Engineer: The target is a MaoC family dehydratase N-terminal domain-containing protein from Chloroflexota: MSKGAQDLILQQPGNELAVLELTVTPELNQQFLYAMEDFHPRYLETSGNEQPIVHPSLLLLMSIPSKSPSFHLPPGWAIIHAGDETEFIQPARVGTKLLISWKVAKVWEKRGKPYSEVDTRIVDENGVDILRRKVIITYTVYRDAQQEEGGH

The starting design is a 65-residue minibinder: MIKEIEIGNITVYLYDPNKIKVEFNDDDDDFYYFFFHISHGKLTVHVLDRDGKMKIYIFDLDDDQ

A model of the two together, with the target as the first chain:
């Protein structure tokens, strides 16, 4: 059930999206490496007792707000990635469970358009910080051809 | 070290320790899908605008070697 712009979950300061639990398997990491054509041994090979490193761009993909289990938008709405500040803190290891969390930190308007900053963290199952990110979003509504008398 | 790179409507700030900031300078009526990835010391930013045009920007992350 949609209530238009008033139900925008990313426009409510302090709102937290559901945490995503993710374990990157060797197969998933390797599939990503093939897509990226980046085969550095650090992503493929076990070194001593350490598993390979999860490709940092896979972490970027999986930490966008739409990856949260609770993410939703009204019909016909989409988010626009309007800015990003990303800090890589520690490498993530293949096979270690990661916890990805999102919290709306700030909201504002610019020329009548709503914006928000979504503070994003990846930590591993041992509490080690992997990544911190500030994702700036705004919105588009691509149902303009469907705006008829009576509206939504 | 901060390295500021402007191209089109994007500004990228590169901080030496592994911190990257991407800003878009044009927020009026344009529709942007963007994503970026890091590989082999390069940051690649993909921008798909409302007209279906894909632009790709590649930035070197190496600043001393």

How does it sit?

Analyst: Every structure here is computed, and every effect comes from comparing modelled interfaces, with nothing measured. The binder's third strand runs along a target strand, with Asn18 just before it, Ile20 and Val22 making backbone hydrogen bonds to the target's Phe88, Thr86 and Asp84. An acidic binder loop reaches the target's Lys110 and Arg111. The fourth strand lies against the target's His81, Leu60 and Met36.

Engineer: What happens with alanine in place of Val22 and glutamate in place of Asp27?

Analyst: Predicted binding is reduced. Ala22 keeps the third strand's backbone bond to the target's Asp84, but in the loop, Glu27 gives up the salt bridge to the target's Lys110 and only grazes Arg111. Either the smaller strand residue or the longer acid could be responsible.

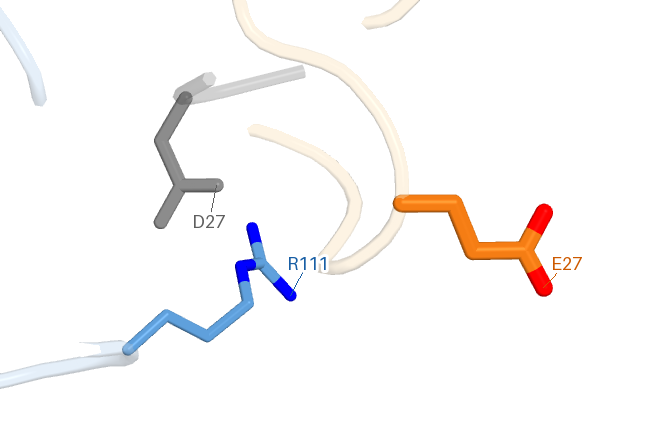
Glutamate in place of Asp27 near the target's Arg111, with the old binder overlaid on the new pose, the old side chain gray, the new one orange and target residues blue. Throughout, dashed lines are the polar contacts of just the one model drawn; the description keeps to bonds found in a majority of the models.

Engineer: And isoleucine in place of Val22, with lysine in place of Ser39?

Analyst: This variant is a better predicted binder and becomes the best design so far. Ile22 keeps the same backbone bond. On the fourth strand, Ser39 hydrogen-bonds to the target's Asp38, whereas Lys39 lies against both Asp38 and Met36 and bonds to the Met36 backbone. A long, positive side chain plausibly suits this acidic spot, though Ile22 may share the credit.

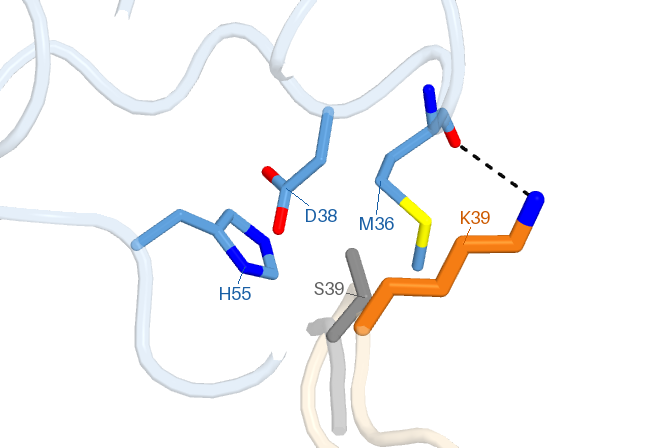
Lysine in place of Ser39, with the target's Met36, Asp38 and His55.

Engineer: What about methionine in place of Ile22 and glutamine in place of Phe35?

Analyst: Predicted affinity falls. The backbone bond at position 22 survives, but the fourth strand's Gln35 loses phenylalanine's faint contact with the target's His81, and the binder's Lys19 leaves the target's Glu85. Isoleucine and phenylalanine both favor strands, so the binder's own sheet may suffer from their removal.

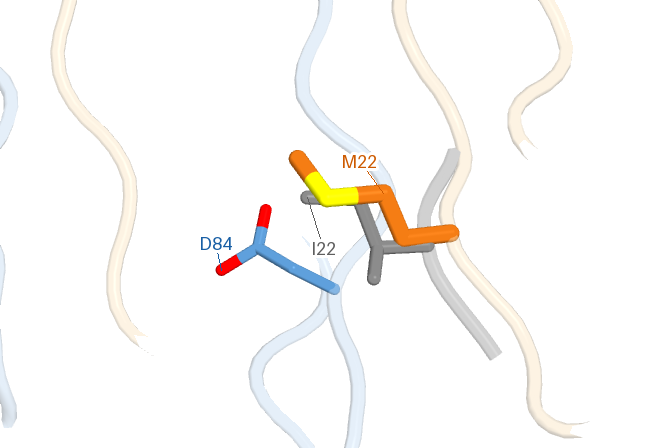
Methionine in place of Ile22, with the target's Asp84.

Engineer: How does valine in place of Phe24 fare with serine in place of Tyr33?

Analyst: It is a large predicted gain, and this is now the best design so far. Val24, on the third strand, covers the target's Ala82 as phenylalanine does. On the fourth, Tyr33's packing against the target's Ile80 gives way to a hydrogen bond from Ser33 to the His81 backbone. The binder's Asp26 also gains salt bridges to the target's Lys110 and Lys113 and a hydrogen bond to Tyr115. Less bulk may let this end settle closer, but the two substitutions cannot be separated.

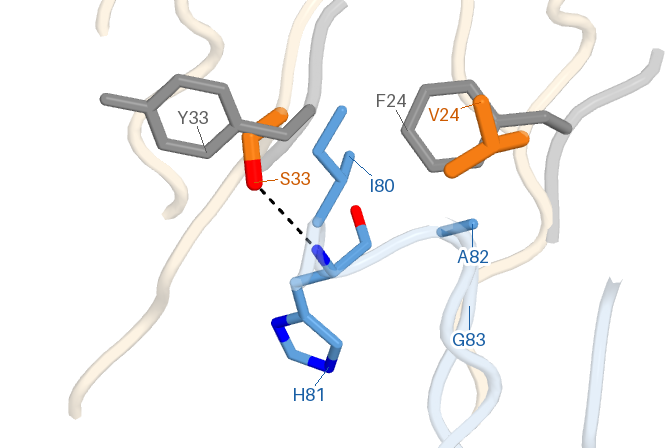
Serine in place of Tyr33 and valine in place of Phe24, with the target's Ile80, His81, Ala82 and Gly83.

Engineer: What do lysine in place of Ile20 and asparagine in place of His37 do?

Analyst: They make a much poorer predicted binder. Asn37 still touches the target's Met36, but the third strand slips by two residues: Lys20 pairs with the target's Phe88 instead of Thr86, and Ile22 with Thr86 instead of Asp84. The binder's Glu23 ends up beside the target's like-charged Glu85. I infer that isoleucine at position 20 helps hold the register.

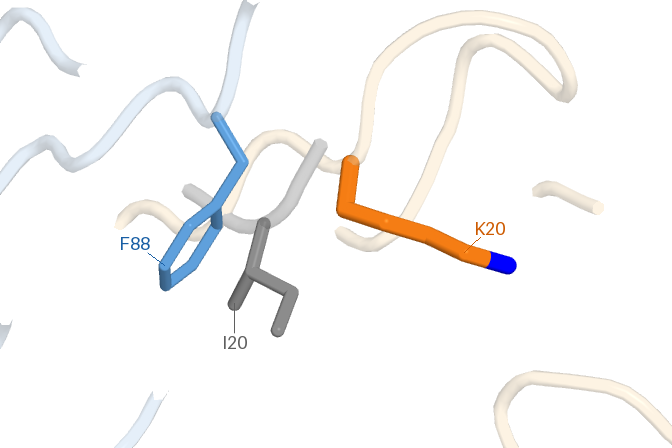
Lysine in place of Ile20, with the target's Phe88 and the old binder overlaid on the new pose.

Engineer: And valine in place of His37, alone?

Analyst: Predicted binding is essentially unchanged, so histidine stays. Both residues rest on the target's Met36 from the fourth strand, suggesting that this contact needs no ring.

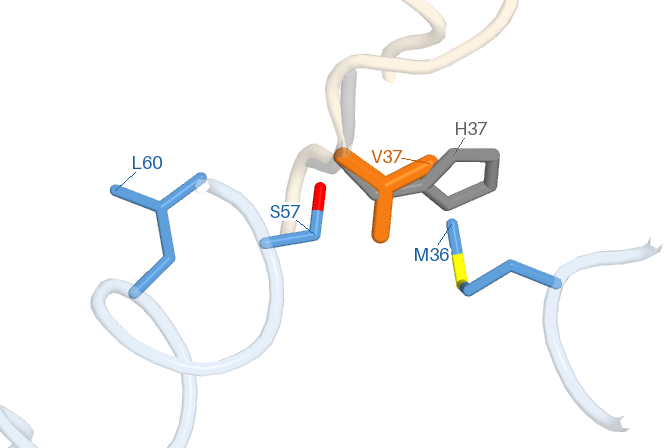
Valine in place of His37, with the target's Met36, Ser57 and Leu60.

Engineer: What about glutamate in place of Asp26 and serine in place of Phe36?

Analyst: Predicted affinity falls sharply. In the loop, Glu26 keeps the salt bridge to the target's Lys110 but loses those to Arg111 and Lys113, along with the bond to Tyr115. The fourth strand's Phe36 spans the target's Leu60, His81 and Asp84, while serine hardly reaches Leu60. Both the charge network and the packing thin out, and either could matter.

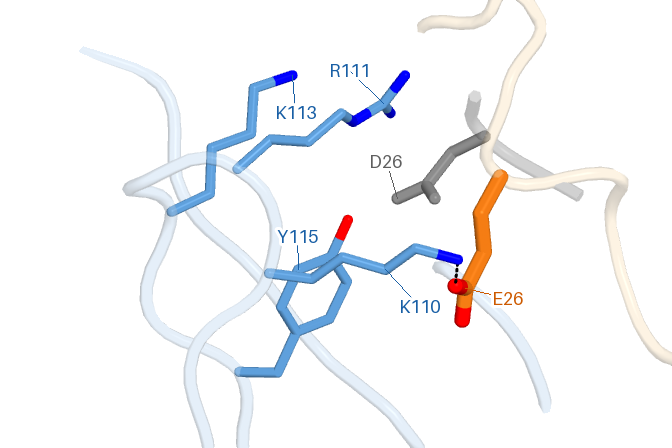
Glutamate in place of Asp26, with the target's Lys110, Arg111, Lys113 and Tyr115.

Engineer: And tyrosine in place of both Phe34 and Gln65?

Analyst: That variant is expected to be a weaker binder. Position 65, at the binder's tail, has no lasting target contact either way. The fourth strand's Phe34 lies along the target from His81 to Asp84. Tyrosine adds hydrogen bonds to the Gly83 and Asp84 backbone but loses the backbone bond to His81, and the binder's Phe36 leaves His81 too. Accommodating the hydroxyl may disturb the fit.

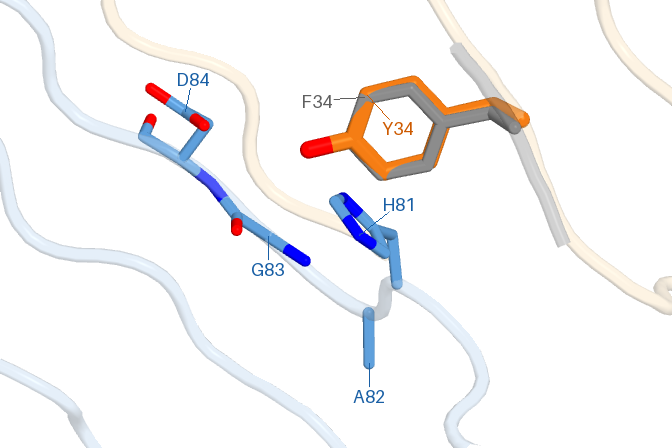
Tyrosine in place of Phe34, with the target's His81, Ala82, Gly83 and Asp84.

Engineer: What does histidine in place of Lys19 do?

Analyst: Predicted binding is improved, making this the best design so far. At this point Lys19, on the third strand, touches only the target's Glu87. Histidine lies against both Glu85 and Glu87 and hydrogen-bonds to Glu85. Its compact polar ring seems to fit these acids better than a flexible lysine, even though the binder's Asp26 loses its bridge to the target's Lys113.

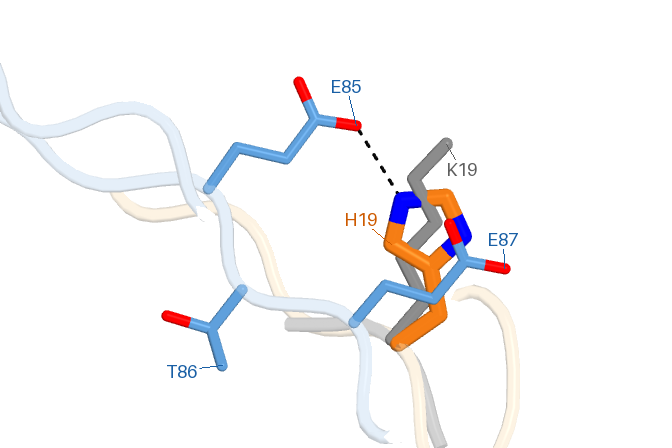
Histidine in place of Lys19, with the target's Glu85, Thr86 and Glu87.

Engineer: How about aspartate in place of Phe31, with valine in place of His37?

Analyst: The result is a predicted loss. Val37 touches the target's Met36 and Ser57. In the loop, Asp31 trades light contact with the target's Ile80, His81 and Ala82 for a salt bridge to Lys113, while the binder's Asp27 loses the target's Arg111 and its Tyr32 leaves Ile80. Since valine alone is neutral, aspartate is the likelier cause, perhaps by rearranging the loop.

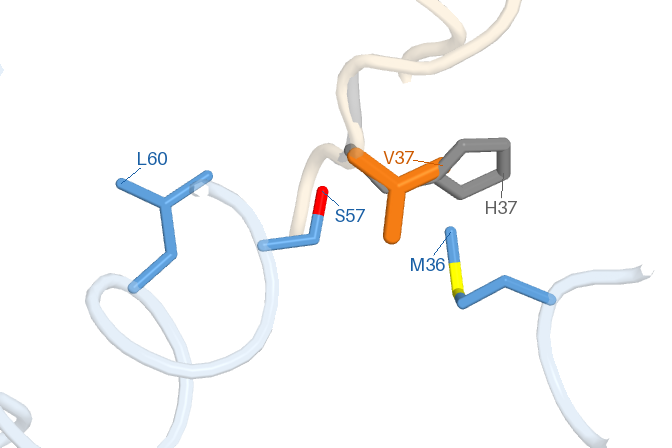
Valine in place of His37, with the target's Met36, Ser57 and Leu60.

Engineer: And arginine in place of Lys39?

Analyst: Predicted affinity holds about level, and lysine stays. Arginine keeps lysine's contacts with the target's Met36 and Asp38 and adds a hydrogen bond to the Glu37 backbone. Either long, basic side chain seems to serve.

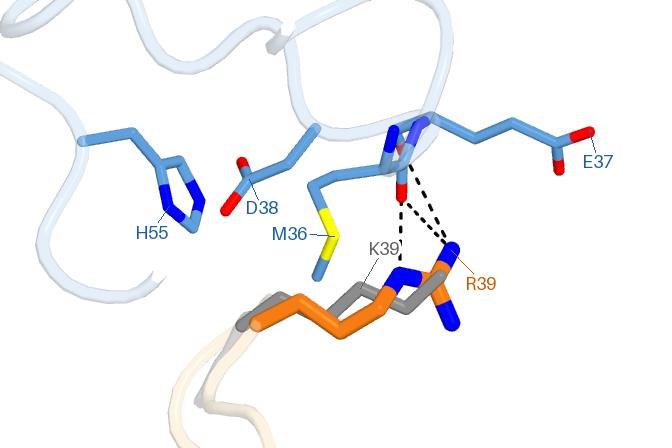
Arginine in place of Lys39, with the target's Met36, Glu37, Asp38 and His55.

Engineer: What about glutamate in place of Phe36, with valine in place of His37?

Analyst: There is no clear predicted gain or loss, so neither is kept. Glu36 gives up the ring's packing and sits near the target's like-charged Asp84, but forms a salt bridge with its Arg133, which may offset the cost. Val37 only brushes the target's Met36 and Ser57.

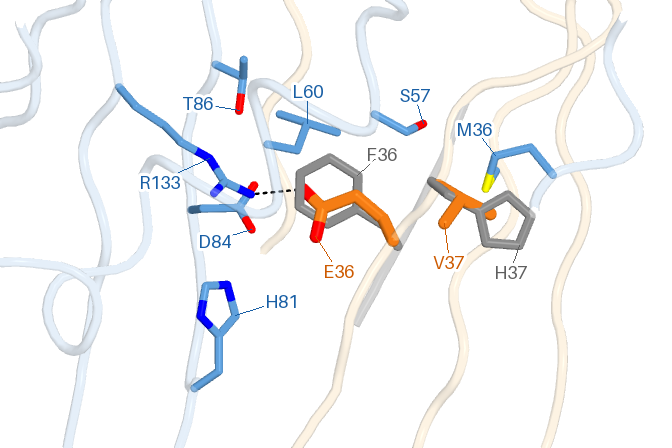
Glutamate in place of Phe36 and valine in place of His37, with the target's Met36, Ser57, Leu60, His81, Asp84, Thr86 and Arg133.

Engineer: And glutamate in place of both Asn9 and Phe36?

Analyst: This is expected to be a far weaker binder. Loop position 9 stays clear of the target. Glu36 again reaches the target's Arg133 beside Asp84, also touching Leu60 and bonding to Thr86, but the pose shifts. The binder's Asn18 loses the target's Phe88, and His19 moves its hydrogen bond from Glu85 to Glu87.

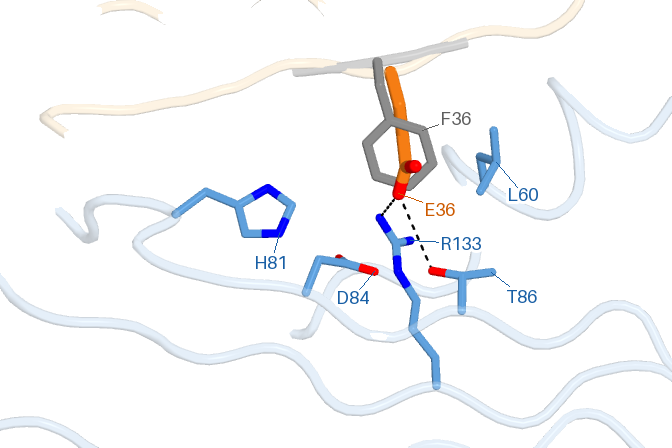
Glutamate in place of Phe36, with the target's Leu60, His81, Asp84, Thr86 and Arg133.

Engineer: What does valine in place of His37 do alone, with His19 present?

Analyst: It leaves predicted binding about the same and is not carried forward. Valine keeps the contact with the target's Met36 and adds Ser57, to no evident benefit.

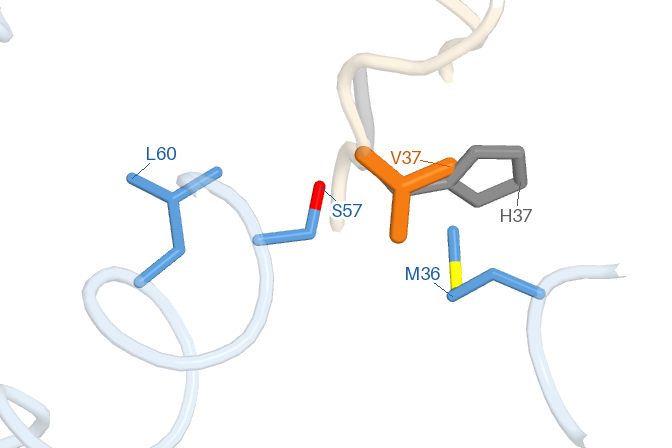
Valine in place of His37, with the target's Met36, Ser57 and Leu60.

Engineer: How about glutamate in place of Lys21 and lysine in place of Phe36?

Analyst: Predicted binding is greatly reduced. No reliable pose emerges, so the new contacts are unknown. The third strand's Lys21 normally rests on the target's Glu85, where an acid could be repelled, and Lys36 would bring positive charge near the target's Arg133 while removing the ring. Both explanations are conjecture.

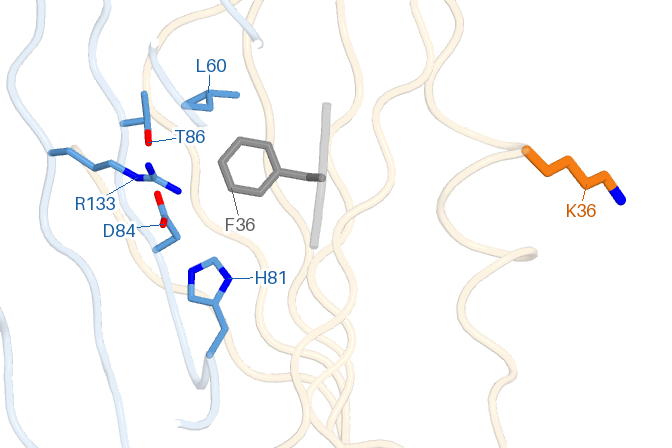
Lysine in place of Phe36, overlaid on the earlier design's pose, with the target's Leu60, His81, Asp84, Thr86 and Arg133.

Engineer: And glutamate in place of Phe36 by itself?

Analyst: That is a large predicted loss. Despite the salt bridge to the target's Arg133, the ring's packing is gone, the acid sits near Asp84, and the pose shifts, pulling the binder's Asn18 off the target's Phe88. Phenylalanine probably helps anchor the pose. The contacts do not explain why glutamate is tolerated alongside Val37.

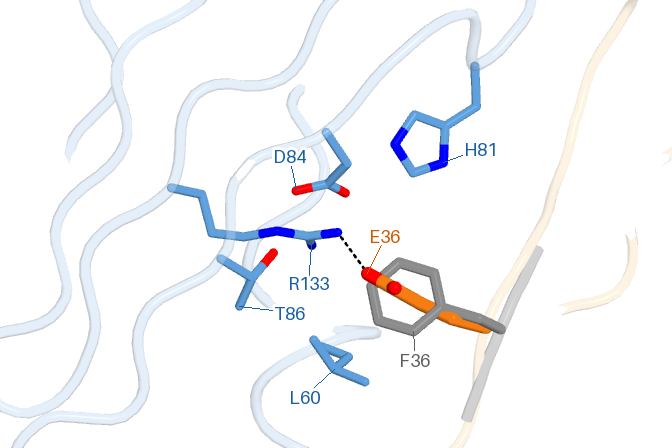
Glutamate in place of Phe36, with the target's Leu60, His81, Asp84, Thr86 and Arg133.

Engineer: What about glutamate in place of both Asp27 and Phe36?

Analyst: Predicted affinity drops steeply. Glu27 loses aspartate's salt bridge to the target's Arg111, and Glu36 sits by Asp84 and Arg133 with the same kind of pose shift. Glu36 alone is enough for such a loss, so the cost of Glu27 is unclear.

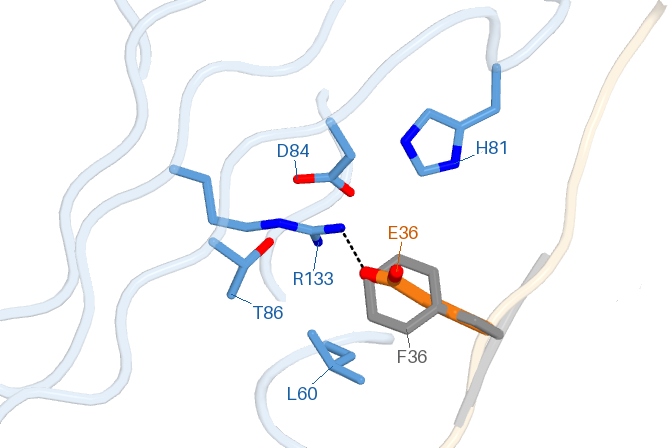
Glutamate in place of Phe36, with the target's Leu60, His81, Asp84, Thr86 and Arg133.

Engineer: Which design is best overall?

Analyst: The one carrying His19, Ile22, Val24, Ser33 and Lys39. It is a much better predicted binder than the start, with a confidently modelled interface: MIKEIEIGNITVYLYDPNHIKIEVNDDDDDFYSFFFHIKHGKLTVHVLDRDGKMKIYIFDLDDDQ

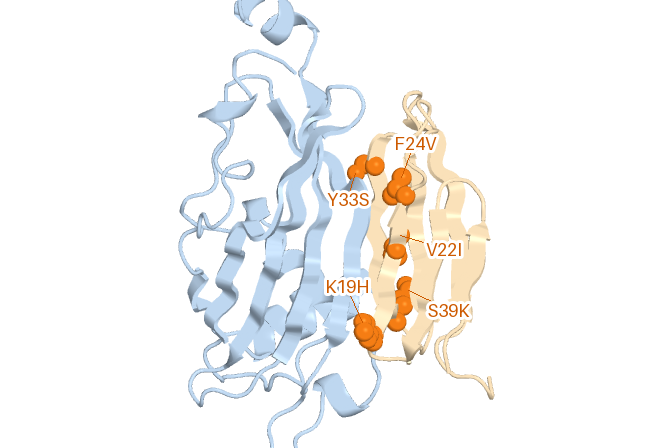
The whole final complex, with the target pale blue, the binder pale orange and side chains that differ from the start as orange spheres.

Engineer: What does this target want from a binder?

Analyst: The predictions favor a strand held in register, with the binder's Asn18, Ile20 and Ile22 pairing with the target's Phe88, Thr86 and Asp84, and histidine at 19 facing its Glu85 and Glu87. They favor the smaller Val24 and Ser33 together by the target's Ala82 and His81, and short acids at 26 and 27 toward its Lys110 and Arg111. Phenylalanines at 34 and 36 cover the target's His81 to Asp84 stretch and Leu60. Position 37 accepts histidine or valine, and 39 suits lysine or arginine by the target's Met36 and Asp38.

The clearest thing to avoid is a small or charged residue at 36, which brings a large predicted loss in every variant except glutamate paired with Val37. Paired substitutions also caution against lysine at 20, acids at 21 or 31, longer acids at 26 or 27, and tyrosine at 34. In these models, an extra salt bridge or hydrogen bond seldom pays when it disturbs the packing or strand pairing around it.